User: The target is a DUF86 domain-containing protein from Bradyrhizobium.

Target sequence: MAPSKTPAIRLLHIIGEAEAINRALDGVLRMDFEDSWVLQRAVEHGLLIISEAAKSLPSDLKDNAPNVAWRKIETLGNFLRHEYRDVDPELIWSITQDYLPNFLAAVRLLAESLREVESV

Starting nanobody (VHH) binder, with each chain numbered sequentially: EVQLVESGGGVVQPGGSLRLSCAASGFTFSESDMSWVRQAPGKGPEWVSSITSTGSLILYADSVKGRFTISRDNSKNTLYLQMNSLRPEDTALYYCAKEKGLFTPDYEYSSQGTLVTVSS

Computed backbone of the complex, before any changes:
């Protein structure tokens, strides 16, 4: 199967945003994040971009990563857009620490599988 | 021994309402993220809604947002789902589940389910 450029590009956007979040939080303590309006907004926006890009991925591609809760990740963006004034910084921190690394690893594998198909 | 016992299912006309309850025991309910899942006849499981242990994050599937409300009472170890404006496509076996990780696909424990039938 020849993969579409659009899904591969969206996976790269997801990876780029997740890596940018990781770089922004490198060496940052939880309490520093909780006191930083700038970091909170940057990370929240990065998560929003990830969520929106995940919504646009083809379902058959997402089926190749069944260890990712795609529907929940997709709805996180709805929460961030509509409830952002009530977003607890501690919750955002926990998403970046407890869930984002496994998600990033899964998306990298999907992206590699598309690149290998295109390269062969 | 972990037990999740749900109640409140039944037959209702389109536009009607039902409230589901899920009584939990055998684990620390107040520290657990919880979800409602439904399975329509002949279909696979469909995630409906999730709530974090403190209620700080609530997520809904797009198909139910605005009509369903998830809530919890940690003092009673009980999870709730208020279902309003019910439609025939909401007909399903509804069960509650203890999350293994909020953004992972796997549940640690699930209940047996209570049938909700929406028909005229």
């Amino acid at each position: 199967m020849a993969p579409s450029k659009t899904p591969a590009i969206r996976l790269l956007h997801i990876i780029g945003e997740a890596e940018a979040i990781n770089r922004a939080l490198d060496g940052v303590l939880r309490m520093d994040f909780e006191d930083s309006w700038v970091l909170q907004r940057a990370v929240e926006h990065g998560l929003l971009i990830i969520s929106e890009a995940a919504k646009s991925l083809p379902s058959d591609l997402k089926d190749n990563a069944p260890n990712v809760a795609w529907r929940k990740i997709e709805t996180l963006g709805n929460f961030l857009r509509h409830e952002y004034r009530d977003v607890d910084p501690e919750l955002i921190w926990s998403i970046t620490q407890d869930y984002l690394p496994n998600f990033l690893a899964a998306v990298r594998l999907l992206a590699e599988s598309l690149r290998e198909v295109e390269s062969v | 021994e972990v037990q999740l016992v749900e109640s409140g299912g039944g037959v209702v006309q389109p536009g009607g309402s039902l409230r589901l309850s899920c009584a939990a025991s055998g684990f620390t309910f107040s520290e657990s993220d919880m979800s409602w899942v439904r399975q329509a006849p002949g279909k696979g499981p469909e995630w409906v809604s999730s709530i974090t242990s403190t209620g700080s994050l609530i997520l809904y599937a797009d198909s139910v947002k605005g009509r369903f409300t998830i809530s919890r009472d940690n003092s009673k170890n009980t999870l709730y789902l208020q279902m309003n404006s019910l439609r025939p496509e909401d007909t399903a076996l509804y069960y509650c589940a203890k999350e293994k990780g909020l953004f992972t696909p796997d549940y640690e424990y699930s209940s047996q389910g209570t049938l909700v039938t929406v028909s005229s």

All structures and binding effects here are computed predictions, not measurements.

What does changing binder Phe103 to Tyr do?

Reply: It is predicted to impair binding. Neither the starting design nor this variant has a reliable placement on the target, so contacts cannot explain the added hydroxyl's effect. The start remains the parent, the design each change builds on until a variant outperforms it.

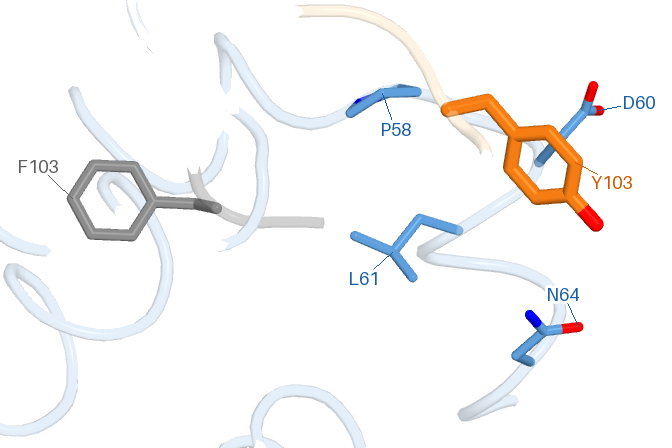
Binder Phe103 to Tyr, with the old binder overlaid on the new pose: old side chain gray, new one orange, and target Pro58, Asp60, Leu61 and Asn64 blue. Throughout, dashed lines are the polar contacts of just the one model drawn; the text follows the consensus of the predictions, so the two can differ.

User: And binder Phe103 to Leu?

Reply: This variant is inferior by the score. Leucine stays hydrophobic but gives up the ring; with the docking still uncertain, the cause is unclear.

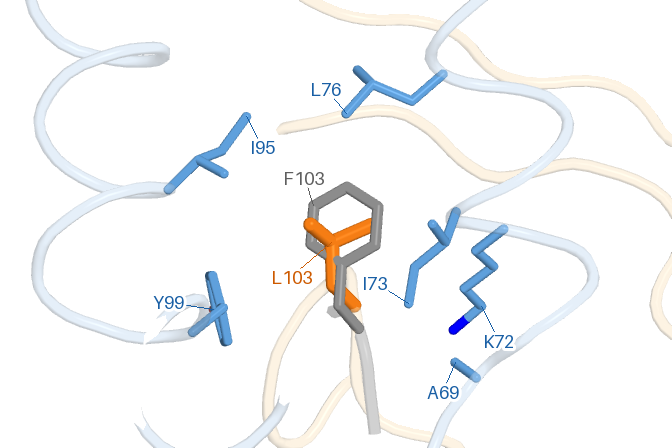
Binder Phe103 to Leu, with target Lys72, Ile73, Leu76 and Tyr99.

User: What about binder Leu102 to Arg?

Reply: Affinity is expected to fall. A positive charge replaces a hydrophobic group, and the binder still has no dependable position.

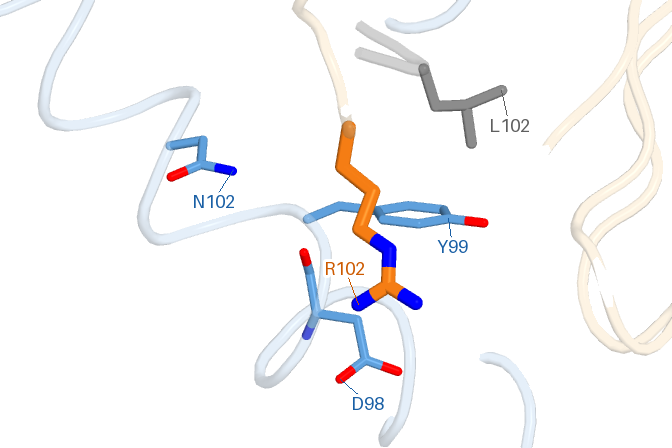
Binder Leu102 to Arg, the old binder overlaid on the new pose, with target Asp98, Tyr99 and Asn102.

User: How does binder Phe103 to Glu fare?

Reply: It is predicted to impair binding, so the parent stays. Neither model is certain enough to show what trading a ring for an acid does.

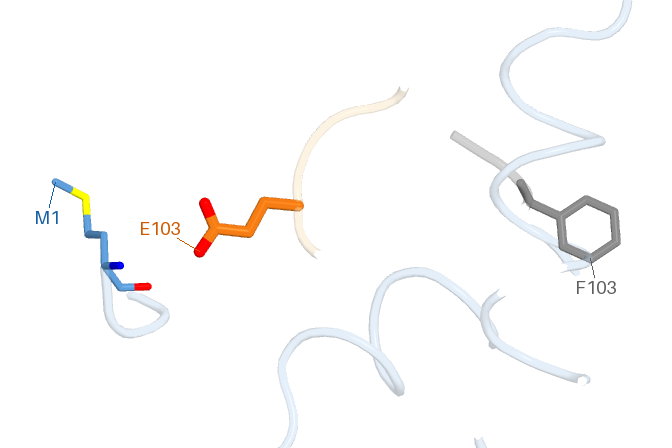
Binder Phe103 to Glu, the old binder overlaid on the new pose, with target Met1.

User: What about binder Ser56 to Arg?

Reply: This change is predicted to improve binding, and the variant becomes the parent. The previously unplaced binder now docks credibly, with Arg56, in its CDR2 loop, forming a salt bridge to target Asp88. The long, positive side chain probably supplies an anchor that serine cannot.

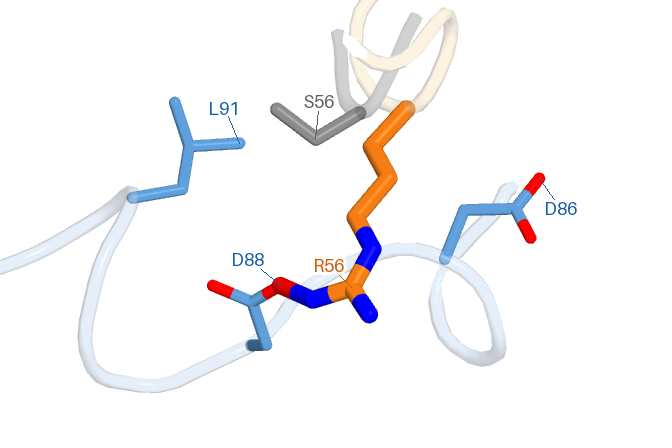
Binder Ser56 to Arg, with target Asp86, Asp88 and Leu91.

User: And binder Ser50 to Thr?

Reply: By the score, it is inferior to the new parent. Ser50 only grazes target Lys72, and with threonine the docking becomes uncertain. There may be little room for an extra methyl group.

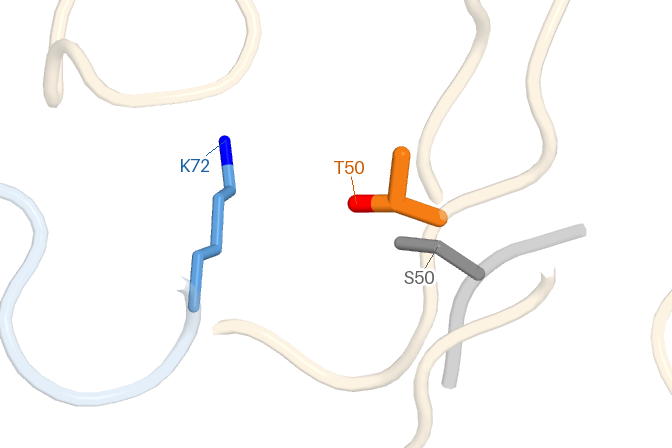
Binder Ser50 to Thr, with target Lys72.

User: What does binder Phe103 to Asn do?

Reply: It is expected to reduce affinity sharply. In the parent, this CDR3 ring rests against target Lys72, Ile73 and Tyr99, whereas the variant has no reliable placement. A small polar amide probably cannot replace that hydrophobic packing.

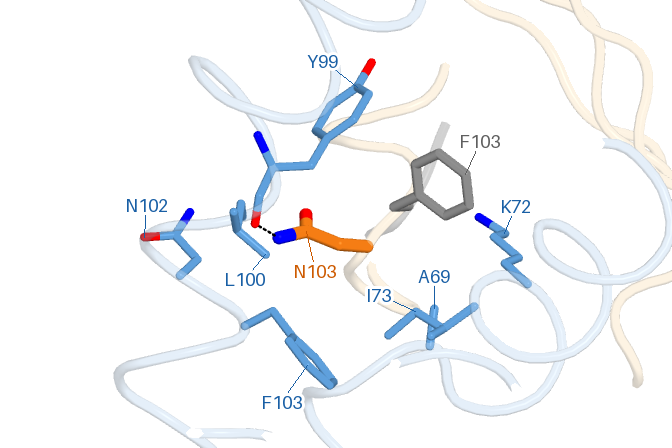
Binder Phe103 to Asn, with target Ala69, Lys72, Ile73 and Tyr99.

User: And binder Phe103 to Leu, now alongside Arg56?

Reply: It is far inferior by the score. The ring's fit against target Lys72, Ile73 and Tyr99 gives way to uncertain docking. Hydrophobicity alone seems insufficient; the ring's size and flatness may matter.

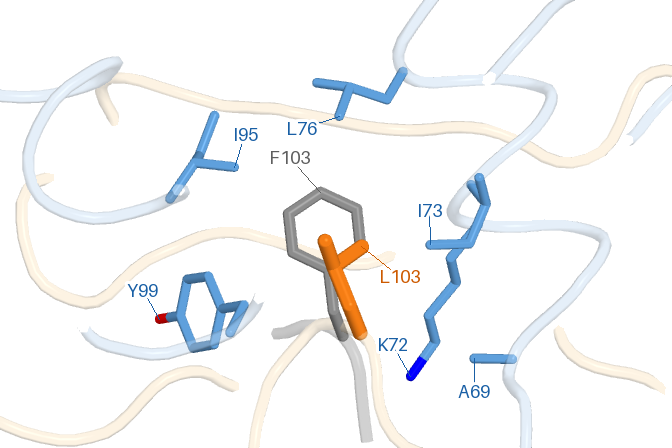
Binder Phe103 to Leu, with target Lys72, Ile73, Leu76 and Tyr99.

User: How about binder Leu57 to Pro?

Reply: Binding is predicted to be severely impaired. Leu57 lies against target Phe79 and Leu91, and the proline variant cannot be placed with confidence. Proline may both fall short of that hydrophobic patch and distort the loop carrying binder Arg56.

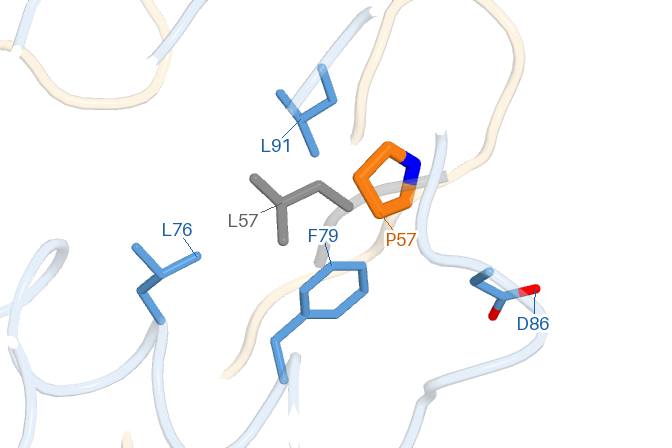
Binder Leu57 to Pro, with target Leu76, Phe79, Asp86 and Leu91.

User: What happens with binder Leu59 to Tyr?

Reply: A large reduction in affinity is expected. Leu59 leans on target Lys72, while tyrosine leaves the binding mode unresolved. Its long, rigid ring may fit poorly beside the lysine.

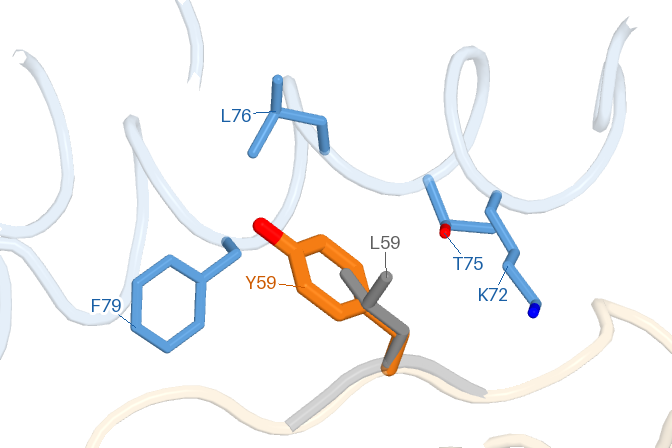
Binder Leu59 to Tyr, overlaid on the parent's pose, with target Lys72, Thr75, Leu76 and Phe79.

User: And binder Phe103 to Trp?

Reply: It is inferior by the score, though less so than asparagine or leucine on this parent. No trustworthy arrangement replaces phenylalanine's contacts with target Lys72, Ile73 and Tyr99. Aromatic character may help, but the larger ring is perhaps too bulky.

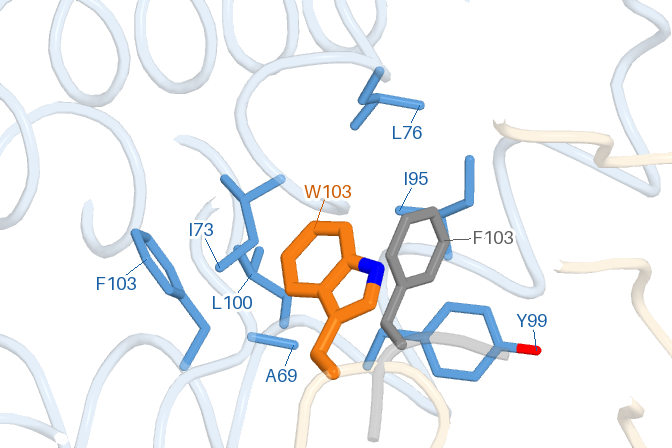
Binder Phe103 to Trp, with target Ile73, Leu76, Ile95 and Tyr99.

User: What about binder Leu102 to His?

Reply: This is predicted to impair binding greatly, and the docking becomes unreliable. Leu102 hydrogen-bonds to target Lys72 through its backbone, which histidine also has, so that contact does not explain the loss.

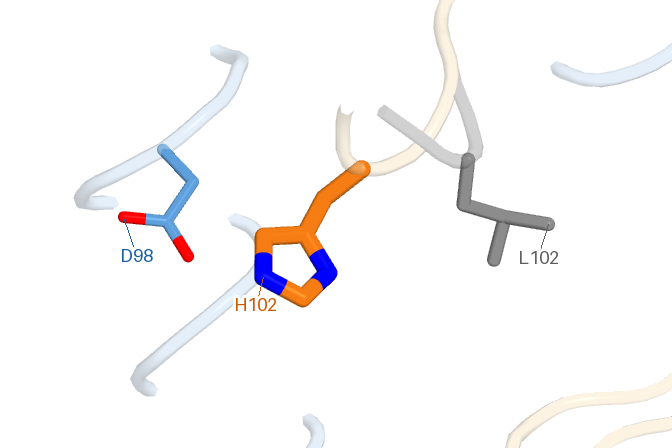
Binder Leu102 to His, overlaid on the parent's pose, with target Asp98.

User: How does binder Leu57 to Val compare?

Reply: By the score it is far inferior. Valine is hydrophobic but shorter, and may not reach target Phe79 and Leu91 as leucine does. Its model is too uncertain to confirm this.

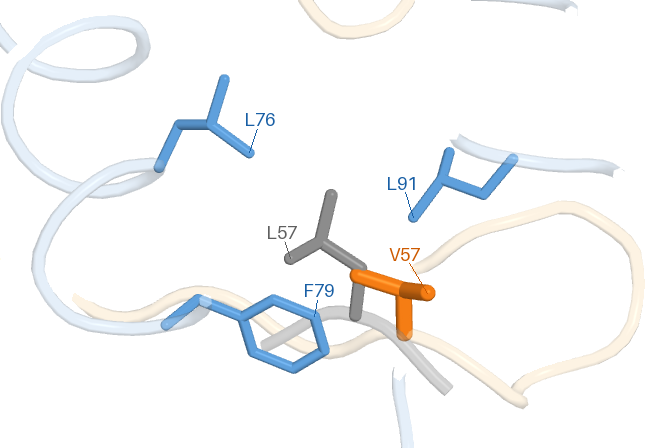
Binder Leu57 to Val, with target Leu76, Phe79 and Leu91.

User: And binder Ser50 to Gln?

Reply: It is expected to reduce affinity. Serine's light touch on target Lys72 gives way to an unsettled complex. Together with the threonine result, this suggests the position suits a small side chain.

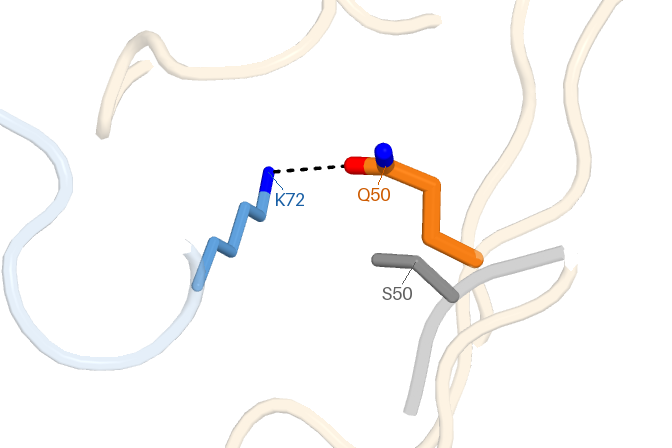
Binder Ser50 to Gln, with target Lys72.

User: What does binder Leu102 to Asp do?

Reply: Predicted binding is strongly impaired. The variant lacks a credible placement, and the parent's backbone bond to target Lys72 again offers no explanation. Since arginine, histidine and aspartate all fare worse than their parents, leucine's nonpolar character may matter.

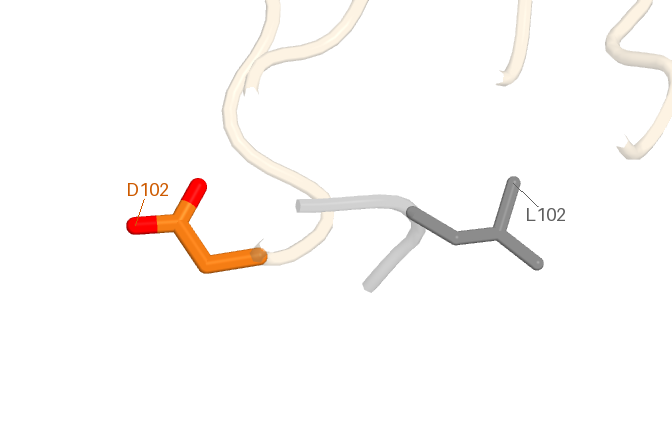
Binder Leu102 to Asp, overlaid on the parent's pose, with no target residue near enough to draw.

User: How about binder Leu59 to Val?

Reply: It is far inferior by the score. Leucine's contact with target Lys72 has no dependable counterpart in the variant. With both larger tyrosine and smaller valine disfavored, the site seems sensitive to size and shape.

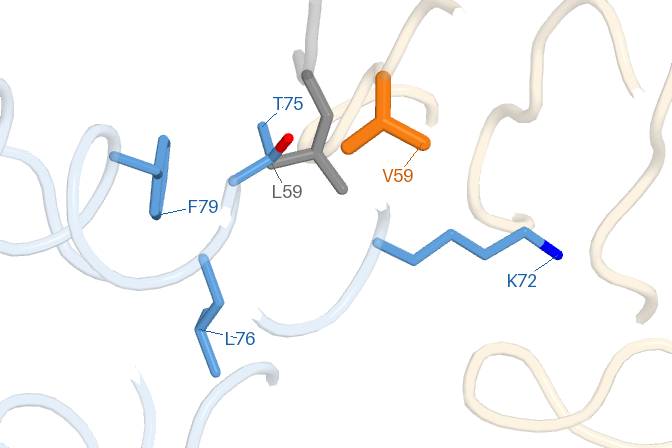
Binder Leu59 to Val, with target Lys72, Thr75, Leu76 and Phe79.

User: And binder Leu57 to Phe?

Reply: Affinity is expected to drop steeply. Where leucine nestles against target Phe79 and Leu91, phenylalanine leaves the docking in doubt. Taken with proline and valine, this suggests the patch selects for leucine's shape as well as hydrophobicity.

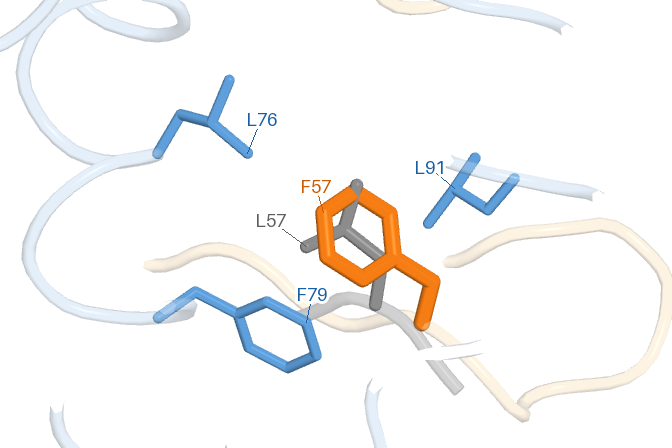
Binder Leu57 to Phe, with target Leu76, Phe79 and Leu91.

User: What happens with binder Thr104 to Leu?

Reply: It is expected to enhance affinity greatly, and joins Arg56 in the parent. Threonine, in CDR3, only brushes target Ala69 and Lys72, whereas leucine packs against target Asn102. The longer nonpolar side chain plausibly fills space that threonine leaves open.

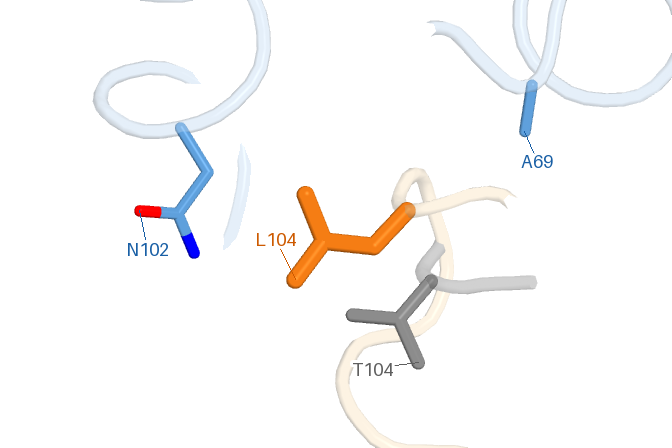
Binder Thr104 to Leu, with target Ala69 and Asn102.

User: And binder Pro105 to Val?

Reply: This variant is superior by the score and is kept. Proline sits against target Pro66, Asn67 and Val68; valine contacts target Asn67 and Ala69 and forms a backbone-to-backbone hydrogen bond with Asn67. Valine has the backbone NH that proline lacks and constrains the loop less, which may permit that bond.

Elsewhere, binder Thr52 gains packing with target Tyr99, binder Leu57 with target Ile95, and binder Tyr107 gains a hydrogen bond to target Lys72. Some of the benefit may therefore come from a wider adjustment of the interface.

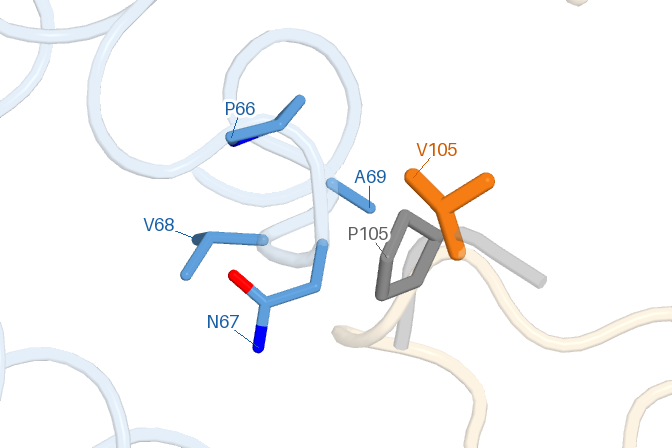
Binder Pro105 to Val, with target Pro66, Asn67, Val68 and Ala69.

User: Which design is best overall?

Reply: The binder combining Ser56 to Arg, Thr104 to Leu and Pro105 to Val. It is far superior to the start by the score, though its interface is predicted with only moderate confidence.

Its sequence: EVQLVESGGGVVQPGGSLRLSCAASGFTFSESDMSWVRQAPGKGPEWVSSITSTGRLILYADSVKGRFTISRDNSKNTLYLQMNSLRPEDTALYYCAKEKGLFLVDYEYSSQGTLVTVSS

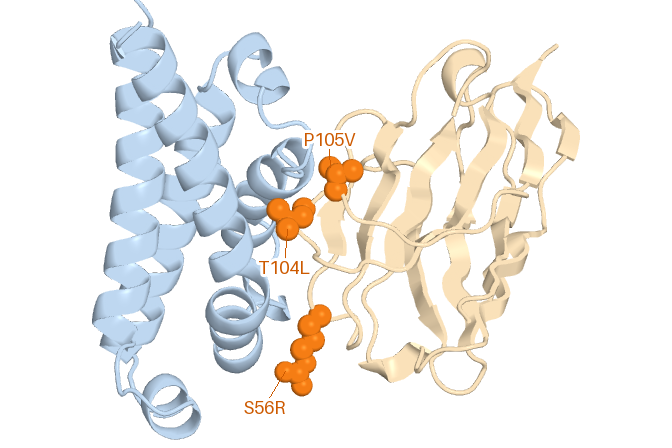
The whole final complex, with the target pale blue, the binder pale orange and side chains that differ from the start as orange spheres.

User: What does this target want from a binder?

Reply: The predictions favor closely fitted hydrophobic packing supported by complementary charges. Binder Phe103 lies against target Lys72, Ile73, Leu76 and Tyr99, binder Leu57 against target Phe79 and Ile95, and binder Leu59 against target Lys72. Leucine also suits binder positions 102 and 104, which meet target Tyr99 and Asn102 respectively.

A long, positive side chain is favored at binder position 56, where arginine ends up bridging to target Asp88 and Glu90. Binder Glu99 forms a salt bridge with target Lys72, binder Asp33 hydrogen-bonds to target Tyr99, and binder Trp47 covers target Arg71, Lys72 and Thr75, though no variant tests these binder residues. The target's loop offers backbone partners, Ala69 for binder Phe103 and Asn67 for binder Val105.

In the binder, the predictions argue against proline at 57 or 105, enlarging Ser50, placing polar or charged side chains at 102 or 103, and resizing Leu57, Leu59 or Phe103, even with another hydrophobic residue.